Interviewer: The starting design is a nanobody with this sequence: QVQLQESGGGLVQAGGSLRLSCAASGNTSRILIMGWYRQAPGKEREFVAGISGRILFYADSVKGRFTISRDNAKNTVYLQMNSLKPEDTAVYYCAALDRIIFEWYWGQGTQVTVSS

Its target is a RelE/ParE family toxin from a type II toxin-antitoxin system: MAKITIKPQALSQFDEIVKSVIEFTGFETSGIRLQSDIFDKIEQIAFMPLSGRAREDGTRETFVRRYRIVYDYDRQADEVIILAIIHSSRLYPRL

In silico complex, binder last:
Amino acid sequence: MAKITIKPQALSQFDEIVKSVIEFTGFETSGIRLQSDIFDKIEQIAFMPLSGRAREDGTRETFVRRYRIVYDYDRQADEVIILAIIHSSRLYPRL
Amino acid sequence: QVQLQESGGGLVQAGGSLRLSCAASGNTSRILIMGWYRQAPGKEREFVAGISGRILFYADSVKGRFTISRDNAKNTVYLQMNSLKPEDTAVYYCAALDRIIFEWYWGQGTQVTVSS
Repeated sequence: MAKITIKPQALSQFDEIVKSVIEFTGFETSGIRLQSDIFDKIEQIAFMPLSGRAREDGTRETFVRRYRIVYDYDRQADEVIILAIIHSSRLYPRL
Repeated sequence: QVQLQESGGGLVQAGGSLRLSCAASGNTSRILIMGWYRQAPGKEREFVAGISGRILFYADSVKGRFTISRDNAKNTVYLQMNSLKPEDTAVYYCAALDRIIFEWYWGQGTQVTVSS
């Protein structure tokens, strides 16, 4: 399986998303389930780095629930680099 | 519930290396992400590196120079800091994210000073 690195922007996005879901639903269990789903998807990417849809800019994307995970795969290093975790309706690289 | 104890800070010349350690105790099964933030004088605290299972987190400014690792038997994470620059001077805080309440626990901090 590939090594996984998550960029600080993606970590910040993950943090905001999970906090937002907890606040909206009022339940910590909603946050636990979401973080589990996102991390499980990231592990799936590490297992099959080329499984995500190739984007025109050379990055890849896949989805978990309503969220898009944008990543790059460095074949030389066998490393997945998570670039963004954003709501699926948002454009990347809208930074 | 979770206590974090940092060690390994100090004074080092630019280009040198330093290794930070952070031991976690208490209910460590709650920890989703464990790692490091830093705060330089006059700046806000910023993320440096973290680890969650096989998943590694690095700030762009340290990737390739810093390496985070974990010793699961000791519930300890390490930050190996190579090719240190004066800009790396900061108080380094061990941090752990609680997976249940989704809040960060913080250590006391350890000073790292890189002289030119």

How does the binder sit?

Designer: Every structure and binding outcome here is computed, not measured. Numbering is sequential along each chain. In the binder's CDR2, Leu56 pairs backbones with target strand residues Ile4 and Ile6, flanked by the binder's Ile55 and Phe57. In CDR3, Phe102 lies against the target's helices, around Phe14, Val18 and Gln35.

Interviewer: Does editing the binder with Ile55→Phe + Leu97→Lys + Ile100→Arg loosen its hold?

Designer: No, the predicted hold becomes much firmer, making this the current lead. Phe55 keeps isoleucine's contacts with target Ile4, Ile6 and Phe39 and also reaches Ile42 and Glu43. Lys97 and Arg100 add salt bridges to target Asp15 and Glu28, although Lys97 sits near the target's like-charged Lys19. This variant alone cannot apportion the credit.

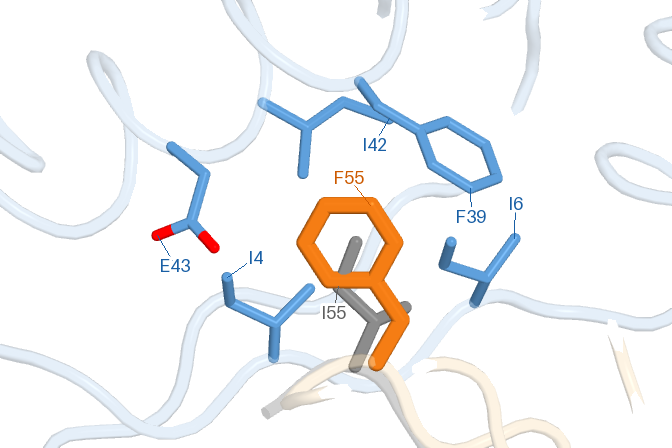
Ile55→Phe, with the old side chain gray, the new one orange, and target residues including Ile4, Phe39 and Ile42 blue. Throughout, dashed lines are the polar contacts of just the one model drawn; the discussion ignores those that don't recur across predictions.

Interviewer: Is the effect of reverting Phe55→Ile positive, negative or null?

Designer: Strongly negative for predicted affinity. Isoleucine still meets target Ile4 and Glu43 but loses Ile6, Phe39 and Ile42. The ring matters in its own right, probably because it fills this largely hydrophobic patch.

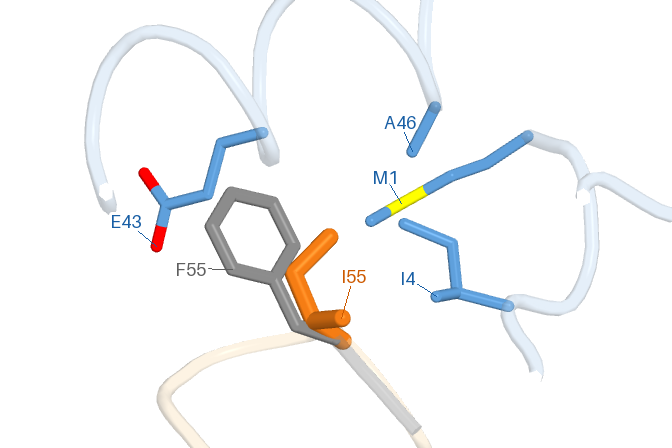
Phe55→Ile beside target Ile4 and Glu43.

Interviewer: True or false: Ser52→His + Leu56→Ile + Phe102→Tyr changes binding very little.

Designer: False; predicted binding deteriorates sharply. In the current lead, Ser52 grazes target Phe39, Leu56 pairs with the strand and Phe102 rests on the helices. The variant cannot be placed reliably, so contacts cannot identify the culprit.

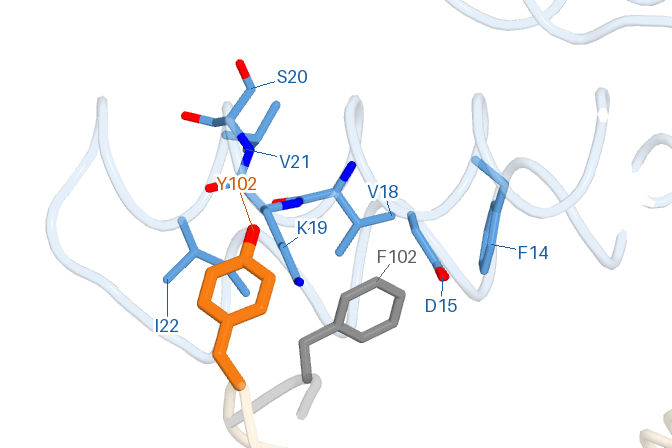
Phe102→Tyr beside target Phe14, Val18 and Ile22.

Interviewer: Does Phe102→Tyr alone weaken the hold?

Designer: Yes, the modelled hold is greatly reduced. Phenylalanine sits against target Phe14, Asp15, Val18, Lys19 and Gln35. An added hydroxyl may be poorly accommodated there, though no dependable pose shows how.

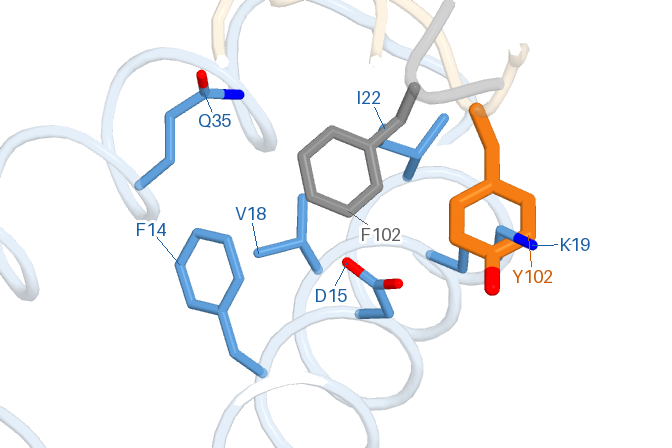
Phe102→Tyr among target Phe14, Asp15 and Gln35.

Interviewer: Is Lys97→Leu + Arg100→Ile + Phe102→Tyr positive, negative or null for affinity?

Designer: Negative in the prediction, by a wide margin. It removes the charges that pair with target Asp15 and Glu28, and its placement is uncertain. Since the tyrosine is damaging alone, the cost of losing those charges is unresolved.

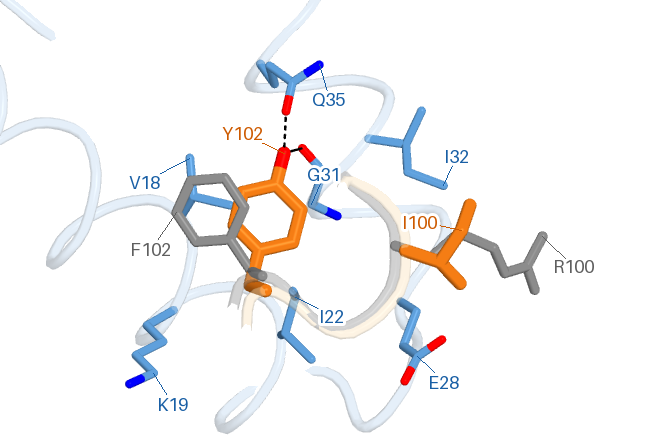
Phe102→Tyr + Arg100→Ile near target Val18, Glu28 and Ile32.

Interviewer: True or false: Phe102→Trp makes little difference.

Designer: False; computed binding improves, and this becomes the current lead. Tryptophan covers much the same surface, reaches target Ile22 and hydrogen-bonds to target Asp15, including its backbone. A broader ring carrying a donor seems to outweigh the loss of two links elsewhere, from binder Arg99 to target Gln35 and from binder Glu103 to target Lys19.

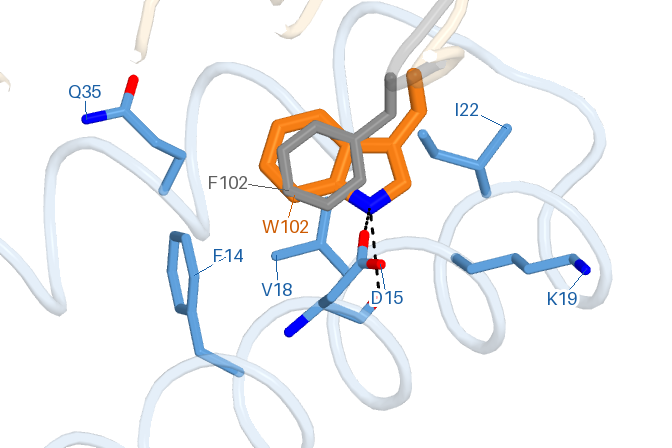
Phe102→Trp among target Asp15, Val18 and Ile22.

Interviewer: Does Leu56→Tyr + Phe57→Pro + Ile101→Leu reduce the hold?

Designer: Yes, the expected hold is far weaker, and no trustworthy pose emerges. Ile101 only brushes target Glu28 in the current lead, whereas Leu56 and Phe57 line the target's strand. Proline could distort that pairing, but its effect is not isolated.

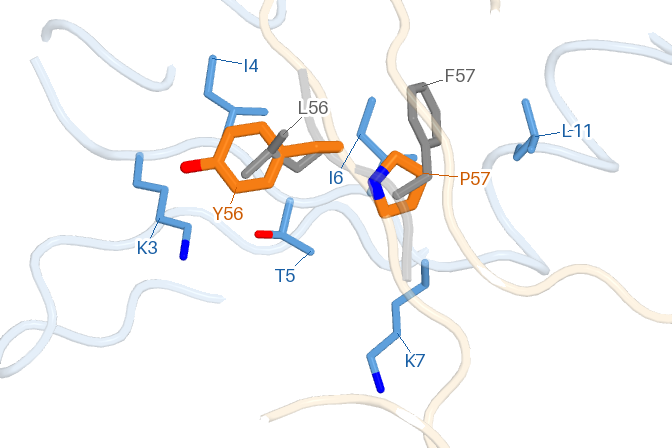
Phe57→Pro + Leu56→Tyr beside target Ile4, Ile6 and Leu11.

Interviewer: Which way, if any, does Phe57→Asn move affinity?

Designer: Steeply down, by prediction. Phenylalanine lies against target Ile6 and Leu11, and a small polar amide is probably a poor partner for those hydrocarbon side chains. The new contacts are too uncertain to describe.

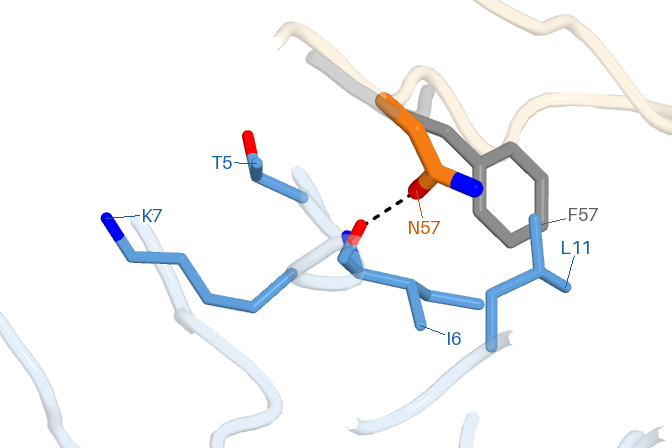
Phe57→Asn beside target Ile6 and Leu11.

Interviewer: True or false: Phe55→Tyr + Phe57→Tyr + Trp102→Met leaves binding about the same.

Designer: False; modelled binding is far worse. Two rings facing mostly nonpolar surfaces gain hydroxyls, and methionine cannot donate tryptophan's hydrogen bonds to target Asp15. Any of these might hurt, and there is no settled pose to consult.

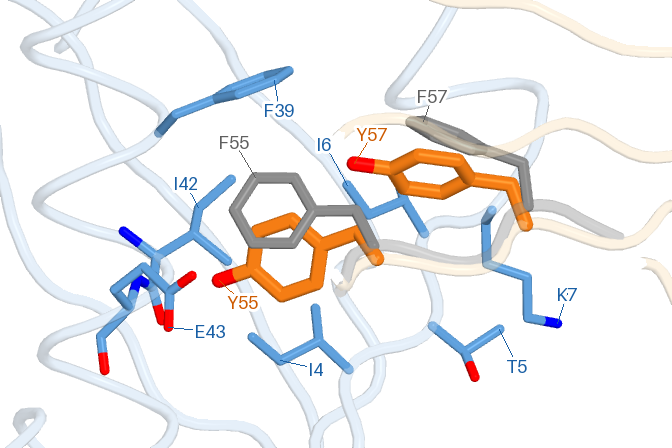
Phe55→Tyr + Phe57→Tyr near target Ile4, Ile6 and Phe39.

Interviewer: Does Tyr58→Met loosen the grip?

Designer: No, the predicted grip is firmer, so this is now the current lead. Tyrosine only skims target Thr5, Ile6 and Pro8, while Met58 makes a backbone-to-backbone hydrogen bond with that Ile6. The flexible side chain may let the main chain settle and extend the strand pairing. Elsewhere, binder Trp104 gains a hydrogen bond to target Asp15.

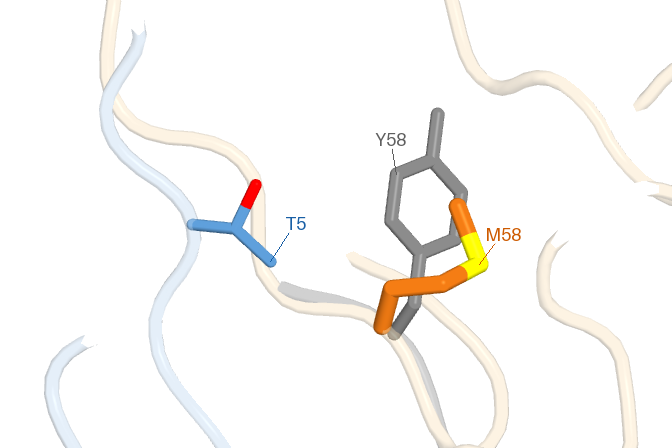
Tyr58→Met beside target Thr5.

Interviewer: Is the effect of Leu32→Tyr, in CDR1, positive, negative or null?

Designer: Heavily negative, as computed. Both side chains contact target Phe14, Gln35 and Phe39, but with tyrosine, binder Trp102 and Trp104 lose hydrogen bonds to target Asp15. The extra bulk may disturb the neighbouring CDR3.

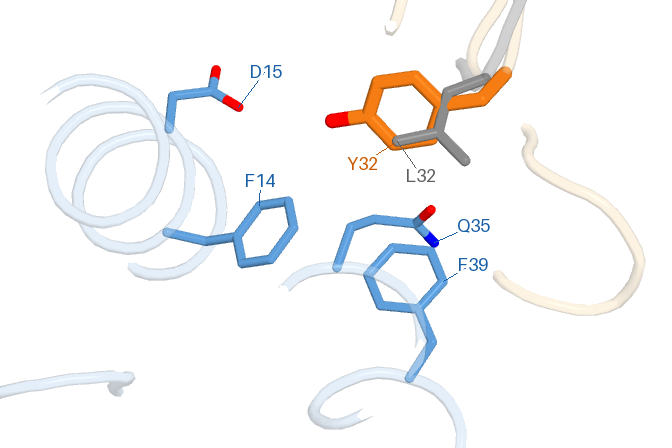
Leu32→Tyr among target Phe14, Gln35 and Phe39.

Interviewer: True or false: Phe55→Lys hardly alters binding.

Designer: False; predicted binding falls a long way. Lysine keeps none of the ring's contacts and finds no stable partner, not even target Glu43, and the binder shifts. A charge appears unsuited to the patch around target Phe39.

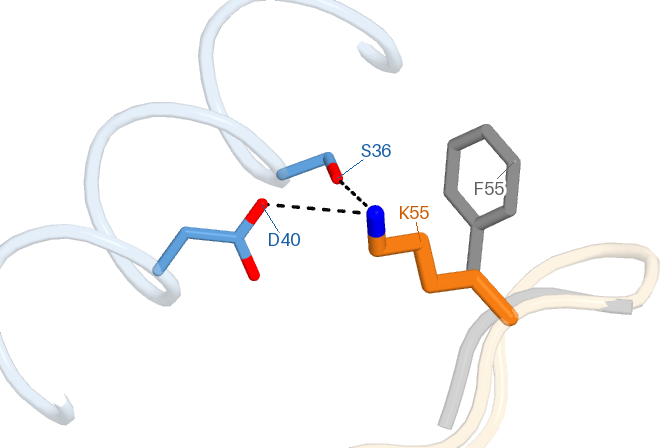
Phe55→Lys with target Ser36 and Asp40.

Interviewer: Does Arg54→Ser + Phe57→Ile + Trp102→Ala weaken the hold?

Designer: Yes, severely in the prediction. Serine gives up the salt bridge to target Glu43, and alanine leaves only glancing contacts where tryptophan covers the helices. Ile57 still meets target Ile6 and Leu11. That casts suspicion on the other two edits without separating them.

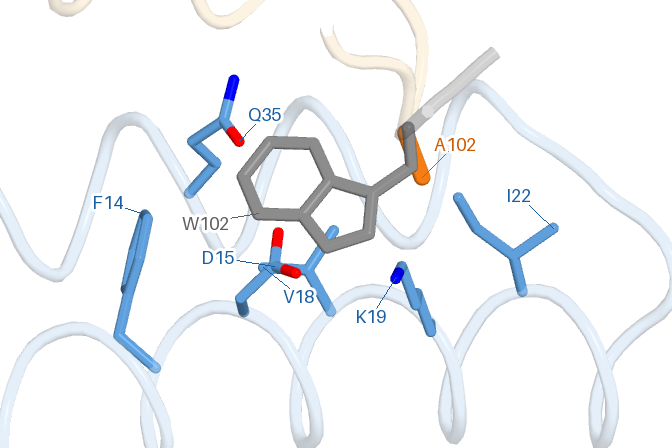
Trp102→Ala among target Phe14, Val18 and Ile22.

Interviewer: Is Ile33→Val positive, negative or null?

Designer: Negative for expected affinity. This CDR1 isoleucine just reaches target Leu11, and the shorter valine makes no lasting contact. So faint a contact explains little of the loss.

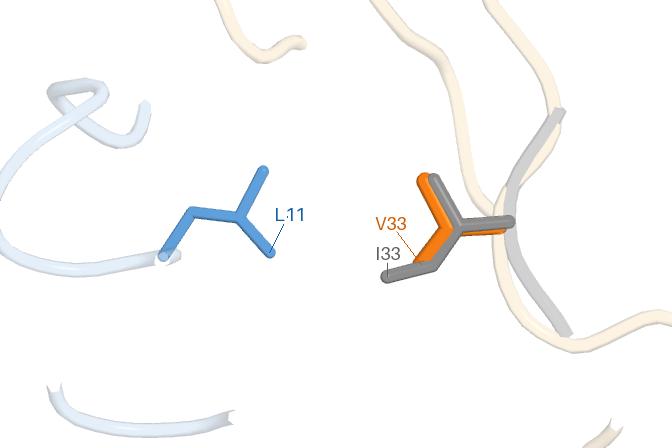
Ile33→Val beside target Leu11.

Interviewer: True or false: Phe57→Glu + Arg100→Ile + Ile101→His changes little.

Designer: False; computed binding deteriorates greatly, with no reliable placement. Glutamate puts a charge where the ring meets target Ile6 and Leu11, and the arginine resting on target Glu28 is gone. The first echoes the asparagine result, but all three edits may contribute.

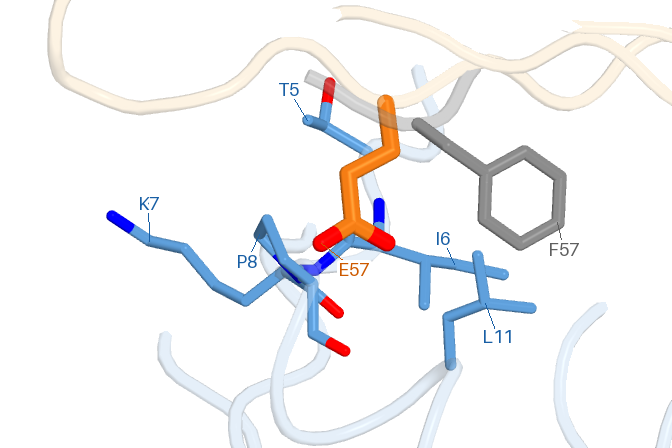
Phe57→Glu near target Ile6, Lys7 and Leu11.

Interviewer: Does Arg54→Gly reduce the hold?

Designer: Yes, the modelled hold is reduced. Arginine forms a salt bridge with target Glu43 and a hydrogen bond to the backbone of target Ala2. Glycine merely grazes target Ile4, so this end of CDR2 probably loses a tether.

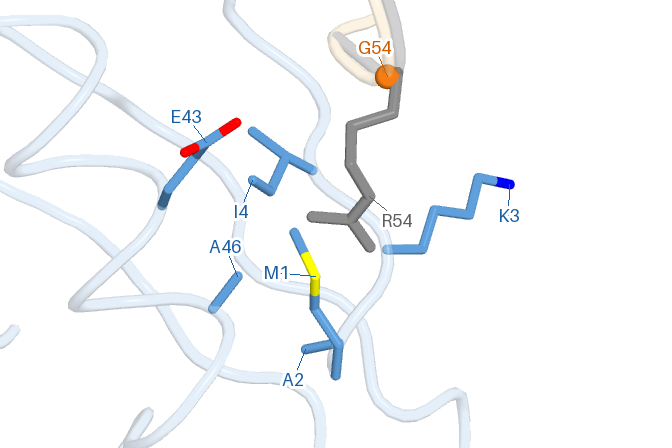
Arg54→Gly near target Ala2, Ile4 and Glu43.

Interviewer: Is the effect of Trp102→Tyr positive, negative or null?

Designer: It is predicted to be strongly negative. Tyrosine touches the same target residues but lacks the hydrogen bonds to target Asp15. Those bonds may be only part of the story, since tyrosine also trails phenylalanine, whose ring cannot make them.

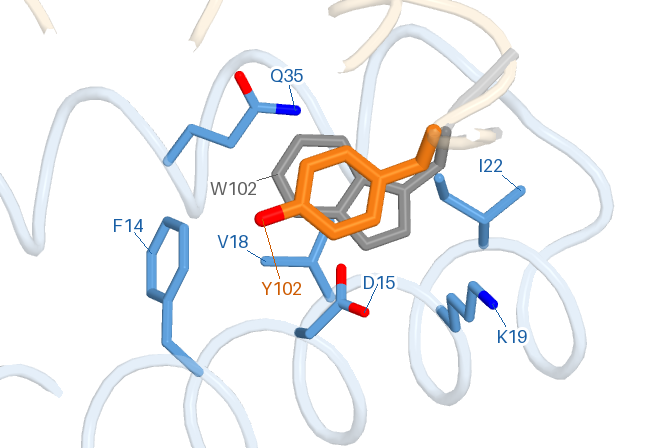
Trp102→Tyr among target Asp15, Val18 and Gln35.

Interviewer: Which design comes out best overall?

Designer: The one carrying Ile55→Phe + Tyr58→Met + Leu97→Lys + Ile100→Arg + Phe102→Trp. It is predicted to bind far better than the start, with a confidently modelled interface.

Its sequence is: QVQLQESGGGLVQAGGSLRLSCAASGNTSRILIMGWYRQAPGKEREFVAGISGRFLFMADSVKGRFTISRDNAKNTVYLQMNSLKPEDTAVYYCAAKDRRIWEWYWGQGTQVTVSS

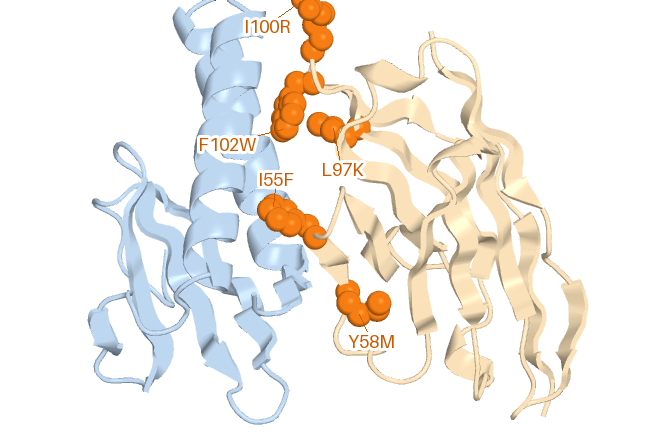
The final complex, with the target pale blue, the binder pale orange and side chains that differ from the start as orange spheres.

Interviewer: What does this target want from a binder?

Designer: The predictions favor backbone pairing with the target's strand through binder Leu56 and Met58, supported by phenylalanines at 55 and 57 on the nearby hydrophobic surface. Against the helices, they favor tryptophan at binder position 102, which both packs and hydrogen-bonds, with leucine at 32 and isoleucine at 33.

Around that core, they favor binder Arg54 opposite target Glu43. Binder Lys97 and Arg100 also face acidic residues, though their separate value is untested. They disfavor polar or charged replacements at binder positions 55 and 57, smaller side chains at 33, 54 and 55, and tyrosine at 32 or 102.